# Mutating a nanobody against a Bacillaceae aldolase

The surface covered by this nanobody lay mostly on the β-strands of its target, a Bacillaceae protein annotated as an aldolase (the sequence may represent one domain). It also took in the N-terminus, a short loop and some helical surface. Strands can offer a binder two things: side chains to pack against and, along an exposed edge, backbone groups for hydrogen bonding.

Target sequence: MLVTKVTVKLHRGLQARNTALFVDKACSFTSDVILSKSGISSDGKKLMRVMDLNVKDGDEIMLMVNGCDEHVTFDTLKSFLLDE

Starting nanobody: EVQLVESGGGLVQAGGSLRLFCAASGFTVSDYNMAWLRQAPGKRREWVAMIDIDGVIFYADSVKDRFTISRDNAKNTVSLQMNSLKPEDTAIYFCAATRPRDTFTVDNADHWGQGTQVTVSS

Modelled complex:
């Protein structure tokens, strides 16, 4: 299981389209994905749960990834959150 | 000298509850990312729950809504309340401490306890 704090660098944060893109990327991997903001955790593969976190540009969140493909999952999702 | 000592393990019937404790010495629990892991016979050790230095809590999907991690800074302990126990929860439970880093792995913690056995009978 890989864990990191990420300061989000997405111009519009995780809103509508960015949330859909994040969830689609997360669902392409077998690893479990958990996002957390301000003590509230959500399944990173569930669109409505990720939207409910209300992640904005500049927010500090925790990304947790656990599974057999955790390294590629982690790198892909971290790069997405950092707009890289 | 750094030590983590688990306690509270035992035999319990399915559907029952158990509370594990992890007592730390040689460091302050609020300065570390504290985690519970477990290892069932013949399986790899798996992550169960974590509380980070900022008090953010995470659970494995298999225990979410049944287990509760908490930290008592005054007693320098971490606990795991386990409710609605199932036979598949049978394992040795370990307390682990990881120094705060921007990126870390829970499976490679800096300090480990000896483990406490939890057995859930059907």
């Amino acid at each position: 299981m890989l864990v990191t704090k990420v300061t989000v660098k997405l111009h519009r944060g995780l809103q509508a389209r960015n949330t859909a893109l994040f969830v689609d990327k997360a669902c392409s991997f077998t690893s479990d994905v958990i996002l957390s903001k301000s003590g509230i955790s959500s399944d990173g593969k569930k669109l409505m749960r990720v939207m409910d976190l209300n992640v904005k540009d500049g927010d500090e969140i925790m990304l947790m990834v656990n599974g057999c493909d955790e390294h590629v999952t982690f790198d892909t999702l971290k790069s997405f959150l950092l707009d890289e | 000298e750094v030590q983590l000592v688990e306690s509270g393990g035992g035999l319990v019937q399915a559907g029952g509850s158990l509370r594990l404790f992890c007592a730390a010495s040689g460091f302050t629990v609020s300065d570390y990312n504290m985690a519970w892991l477990r290892q069932a016979p013949g399986k790899r050790r798996e992550w169960v729950a974590m509380i980070d230095i900022d008090g953010v809590i995470f659970y494995a999907d298999s225990v979410k809504d049944r287990f509760t991690i908490s930290r008592d800074n005054a007693k320098n302990t971490v606990s795991l309340q386990m409710n609605s126990l199932k036979p598949e929860d049978t394992a040795i439970y370990f307390c682990a401490a990881t120094r705060p880093r921007d990126t870390f792995t829970v499976d490679n913690a800096d300090h480990w306890g000896q483990g406490t056995q939890v057995t859930v009978s059907s």

All structures and binding outcomes here were computed, and none was checked by experiment. Each variant was made from, and compared with, the working design, meaning the best one up to that point. Mutations were always in the binder, and numbering runs sequentially along each chain, without an antibody scheme.

## 1. T103G

The CDR3 mutation T103G was predicted to bind worse than the starting design. Neither molecule could be placed reliably on the target, so no particular contact explained the loss. Glycine removes the side chain and frees the backbone, either of which may have been costly in a binding loop.

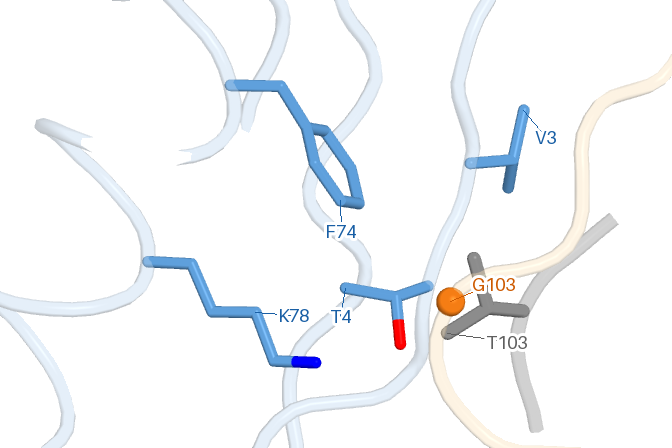
T103G near target V3, T4, F74 and K78, with the old side chain in gray, the new one in orange and target residues in blue. The close-ups each come from a single predicted structure, whose polar contacts are dashed; the discussion ignores those that don't recur across predictions.

## 2. Y59F

Y59F, in CDR2, left predicted binding about the same and was not kept. The new phenylalanine only grazed target I34. The two rings differ by a hydroxyl, which apparently contributed little here.

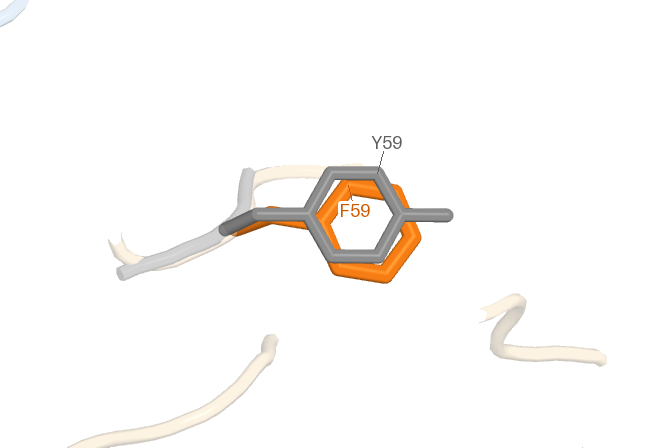
Y59F, with no target residue near enough to be drawn.

## 3. D52Y and D102Q

Together, D52Y in CDR2 and D102Q in CDR3 were predicted to destabilize the complex. Both removed a negative charge, and the first added a bulky ring. The binding geometry remained uncertain, and the loss could not be assigned to either mutation.

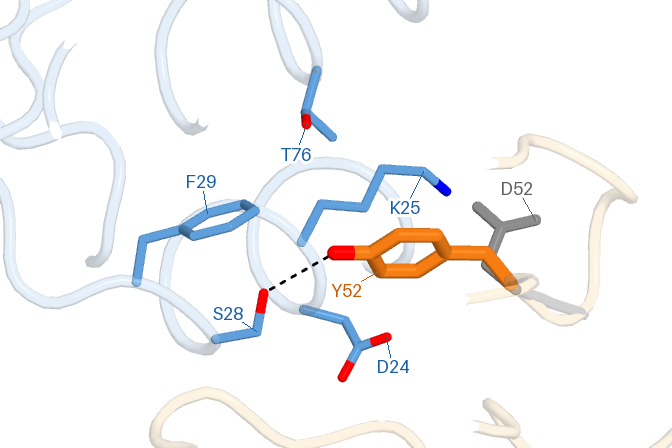
D52Y, with the old binder overlaid on the new pose, near target D24, K25, S28, F29 and T76.

## 4. F104K

With F104K in CDR3, the nanobody was predicted to bind worse. A flat, nonpolar ring gave way to a flexible, positively charged chain. There was no dependable pose to inspect, but the result suggested that the ring was useful, the charge unwelcome, or both.

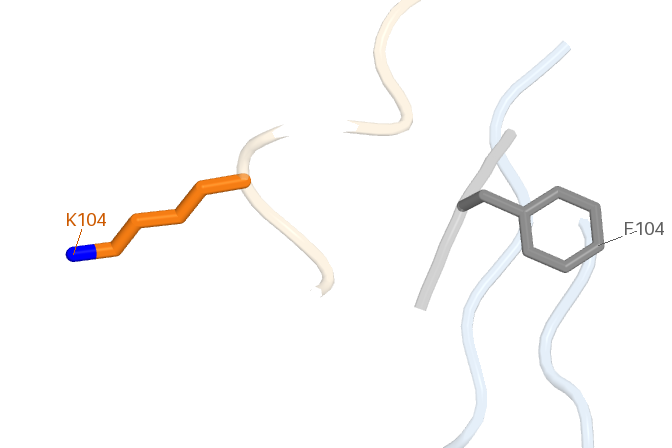
F104K, with the old binder overlaid on the new pose and no target residue within drawing distance.

## 5. Y59R and F104V

Pairing Y59R with F104V also gave worse predicted binding. The binder lost aromatic rings in both CDR2 and CDR3, and its placement stayed unresolved. A need for a ring at position 104 would fit, although the new arginine could equally have been responsible.

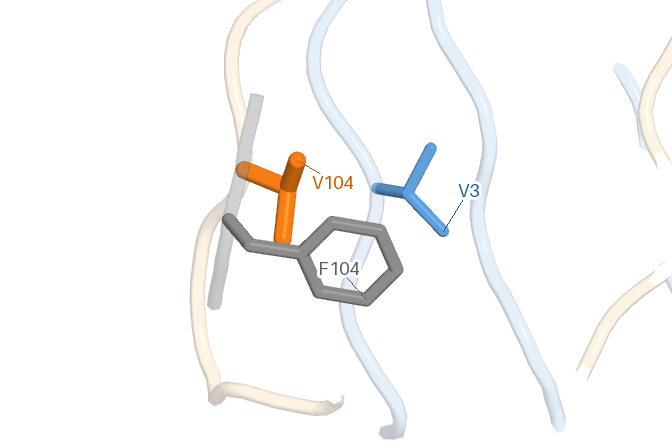
F104V beside target V3.

## 6. V106K

V106K was predicted to destabilize the complex, so valine stayed. The model gave no trustworthy contacts for either residue. A long, charged side chain may have been a poor substitute for a compact, nonpolar one in this stretch of CDR3.

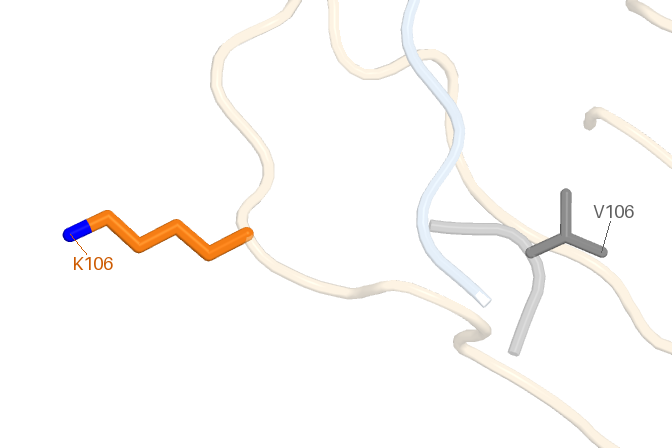
V106K, with the old binder superposed on the new pose and no target residue close enough to show.

## 7. F58I

The CDR2 mutation F58I made little difference to predicted binding and was not carried forward. The isoleucine rested against target M62 and M64, two strand methionines whose flexible, nonpolar side chains suit a hydrocarbon partner. That packing brought no evident advantage over phenylalanine, whose own contacts were uncertain.

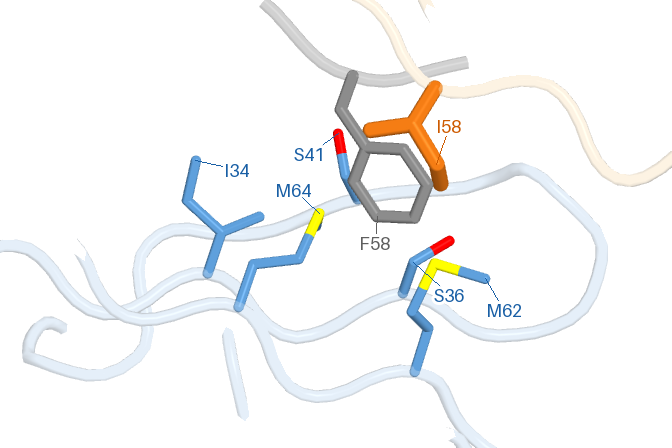
F58I among target I34, S36, S41, M62 and M64.

## 8. F104W

F104W was predicted to bind about as well as the working design, which kept its phenylalanine. The tryptophan lay against target V3, and their backbones shared a hydrogen bond. Since tryptophan was tolerated where lysine was not, an aromatic side chain seemed to suit this position.

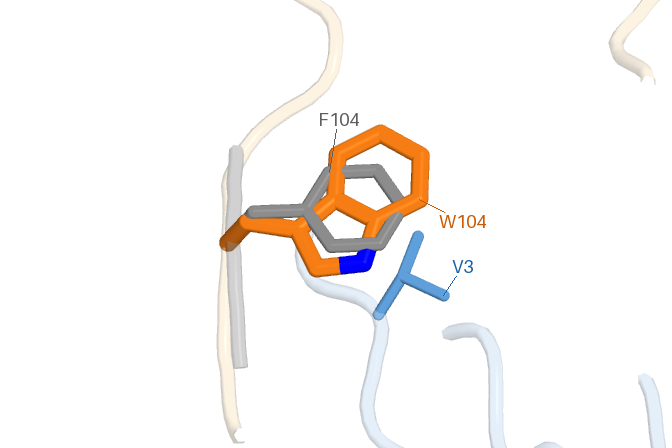
F104W beside target V3.

## 9. F58Y and F104R

The combination of F58Y and F104R was predicted to bind worse. No reliable pose emerged. Arginine, like lysine earlier, put a positive charge at binder position 104, but its effect could not be separated from that of the hydroxyl added at 58.

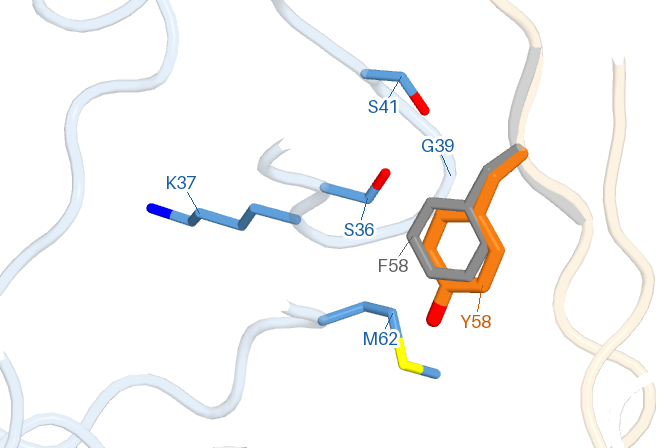
F58Y, with the old binder overlaid on the new pose, near target S36, K37, G39, S41 and M62.

## 10. F58L

Predicted binding was essentially unchanged by F58L, and the mutation was set aside. The leucine's contacts could not be established. Taken with F58I, this suggested that a sizeable aliphatic side chain could stand in for the ring in the starting design.

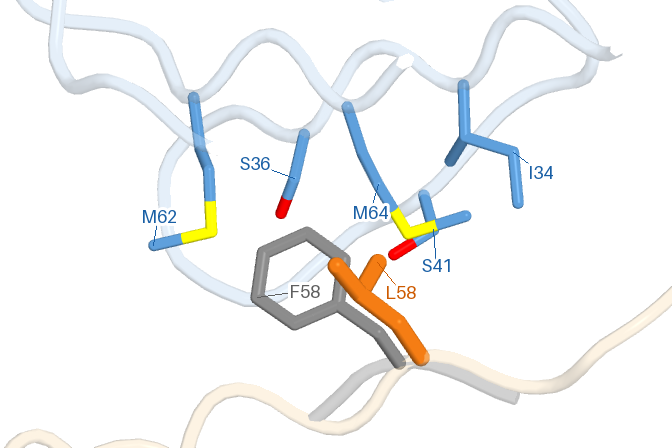
F58L among target I34, S36, S41, M62 and M64.

## 11. D107A

D107A, in CDR3, was predicted neither to stabilize nor to destabilize the complex, and aspartate was retained. The alanine made no persistent contact with the target. In this background, the carboxylate appeared dispensable.

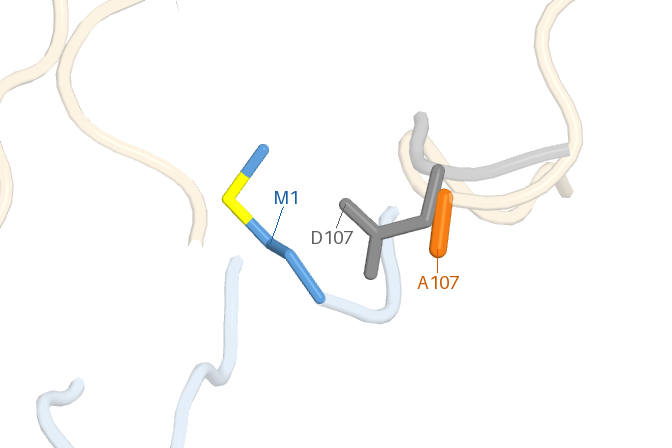
D107A near target M1.

## 12. D54T, I57L and F104L

A variant carrying D54T and I57L in CDR2 and F104L in CDR3 was predicted to bind worse, leaving the start as the working design. Its pose was too uncertain to interpret. Losing the aromatic ring at 104 again coincided with a poorer result, though either CDR2 mutation might have contributed.

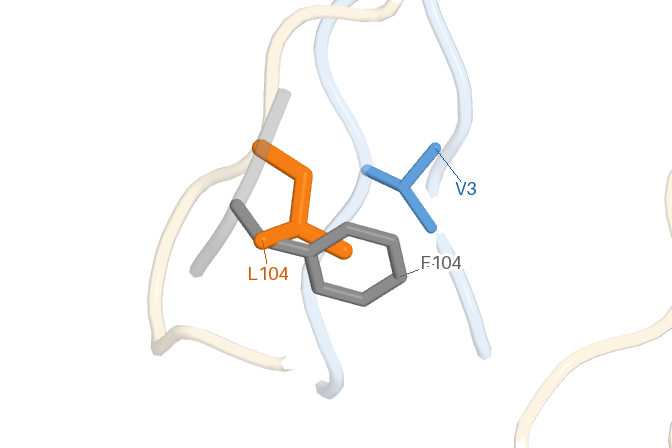
F104L beside target V3.

## 13. D52L

D52L was predicted to bind better, and this variant became the working design. Where the aspartate had no well-defined placement, the leucine lightly touched target M62.

So slight a contact hardly explained the gain alone. Removing the charge may also have mattered, because a carboxylate pays to shed its water near a nonpolar surface. Tyrosine had removed the same charge in a poorer variant, but it was bulkier and came with D102Q.

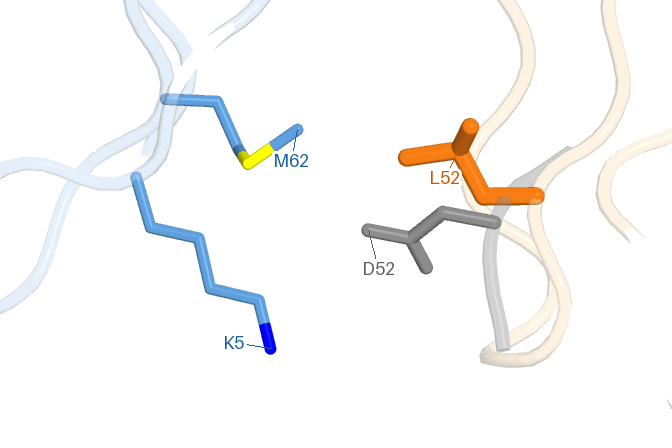
D52L near target K5 and M62.

## 14. V106L

Adding V106L left predicted binding about level, so it was not adopted. Valine had both packed against target M1 and formed a backbone-to-backbone hydrogen bond with it, whereas leucine kept only the packing.

Nearby, binder T105 gained a hydrogen bond to the backbone of target M1 but lost its packing against target L2. Binder D107 lost its own bond to the M1 backbone. The contacts around the target's N-terminus thus seemed able to rearrange at little net cost.

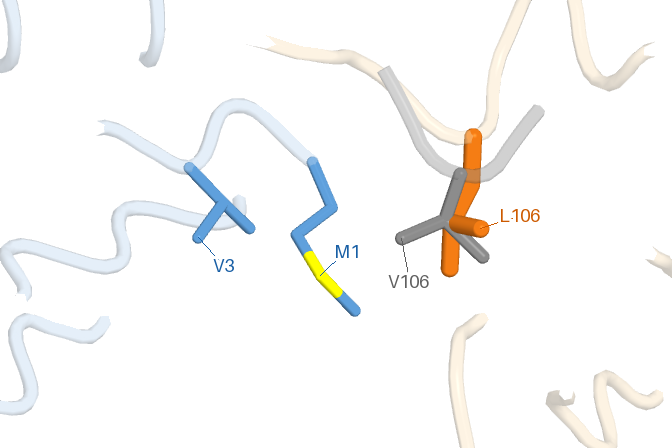
V106L near target M1 and V3.

## 15. T105S

With T105S, the nanobody was predicted to bind far better, and the mutation joined D52L in the working design. Threonine had packed against target L2, while serine only brushed target M1 and L2. The gains appeared over in CDR2, where binder L52 and F58 both now packed against target M62.

Serine keeps threonine's hydroxyl but lacks its methyl branch. One plausible reading is that the smaller residue eased the fit of CDR3 and let CDR2 settle onto the strands. A mutation can matter through contacts well away from its own side chain.

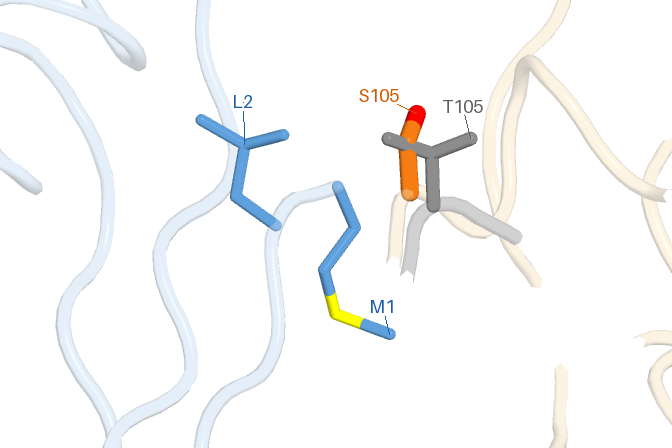
T105S beside target M1 and L2.

## 16. I53T and F58W

I53T and F58W together were predicted to stabilize the complex, and both were kept. Binder position 53 went from having no lasting contact to skimming target M62. At 58, phenylalanine had lain against target S36, M62 and M64, whereas tryptophan met target M1 and M64.

The pose also shifted. Binder M50 gained packing against target M1 and V3, and binder L52 against target M64. In exchange, binder D102 lost its backbone hydrogen bond with target K5, and binder T103 lost both a hydrogen bond and packing with target T4. Broader nonpolar contact may have outweighed these losses, but neither mutation was tested alone.

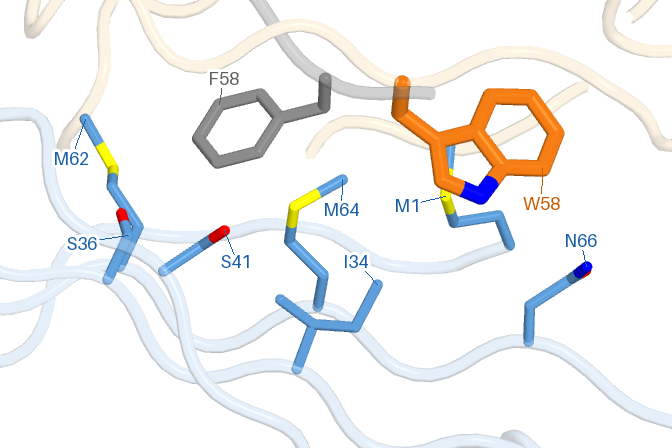
F58W among target M1, I34, S36, S41, M62, M64 and N66.

## 17. L52V, D102H and T103I

The variant combining L52V, D102H and T103I was predicted to bind better, and all three mutations were retained. Each position kept its partners: 52 packed against target M62 and M64, the backbone of 102 hydrogen-bonded to target T4, and 103 rested on target F74. Binder N33, in CDR1, gained packing against target M62.

These largely unchanged contacts did not single out a cause. Isoleucine may have suited the nonpolar ring of target F74 better than threonine did, or the shorter valine may have made room for binder N33. Losing the negative charge at 102 could also have helped.

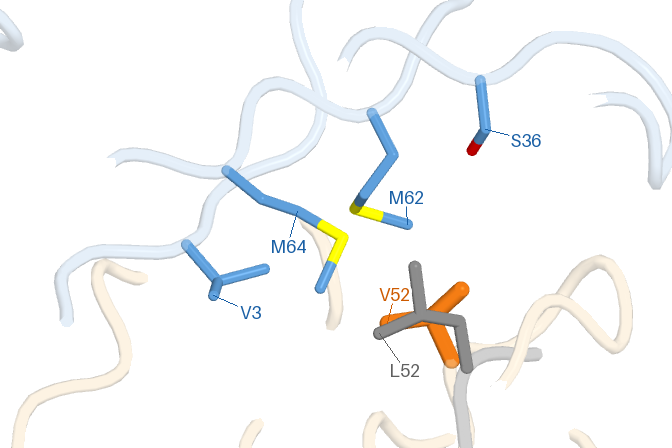
L52V near target V3, S36, M62 and M64.

## The resulting design

Variant 17 was the best overall and was predicted to bind far better than the start, with a confidently modelled interface. Its net mutations were D52V, I53T, F58W, D102H, T103I and T105S.

Final nanobody: EVQLVESGGGLVQAGGSLRLFCAASGFTVSDYNMAWLRQAPGKRREWVAMIVTDGVIWYADSVKDRFTISRDNAKNTVSLQMNSLKPEDTAIYFCAATRPRHIFSVDNADHWGQGTQVTVSS

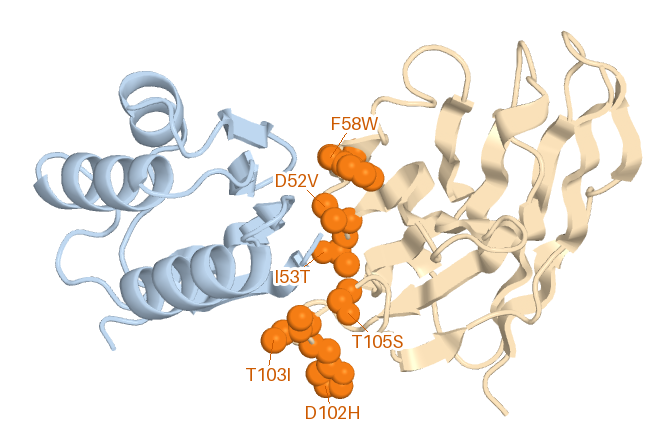
The whole final complex, with the target in pale blue, the binder in pale orange and side chains that differ from the start as orange spheres.

## What this target wants from a binder

The predictions favored nonpolar cover for target M1, V3, M62 and M64. Binder M50, V52 and W58 supplied it, helped by N33 and framework W47. Position 52 did best with an aliphatic residue, and tryptophan at 58 was favored in combination with T53. At the rim, binder D54 hydrogen-bonded to target S36 and the backbone of target G39, with binder V56 packed alongside.

In CDR3, the favored arrangement used the backbone of binder residues 100, 101, 102 and 104 to hydrogen-bond along target V3 to K5. Binder R101 added a salt bridge with target E60 and a hydrogen bond to target T7, while the nonpolar I103 met target F74. The predictions preferred an aromatic residue at 104 and, by a large margin, serine over threonine at 105.

They argued against glycine at 103 and lysine at 104 or 106. Every other nonaromatic replacement at 104 also came with worse predicted binding, though always alongside other mutations.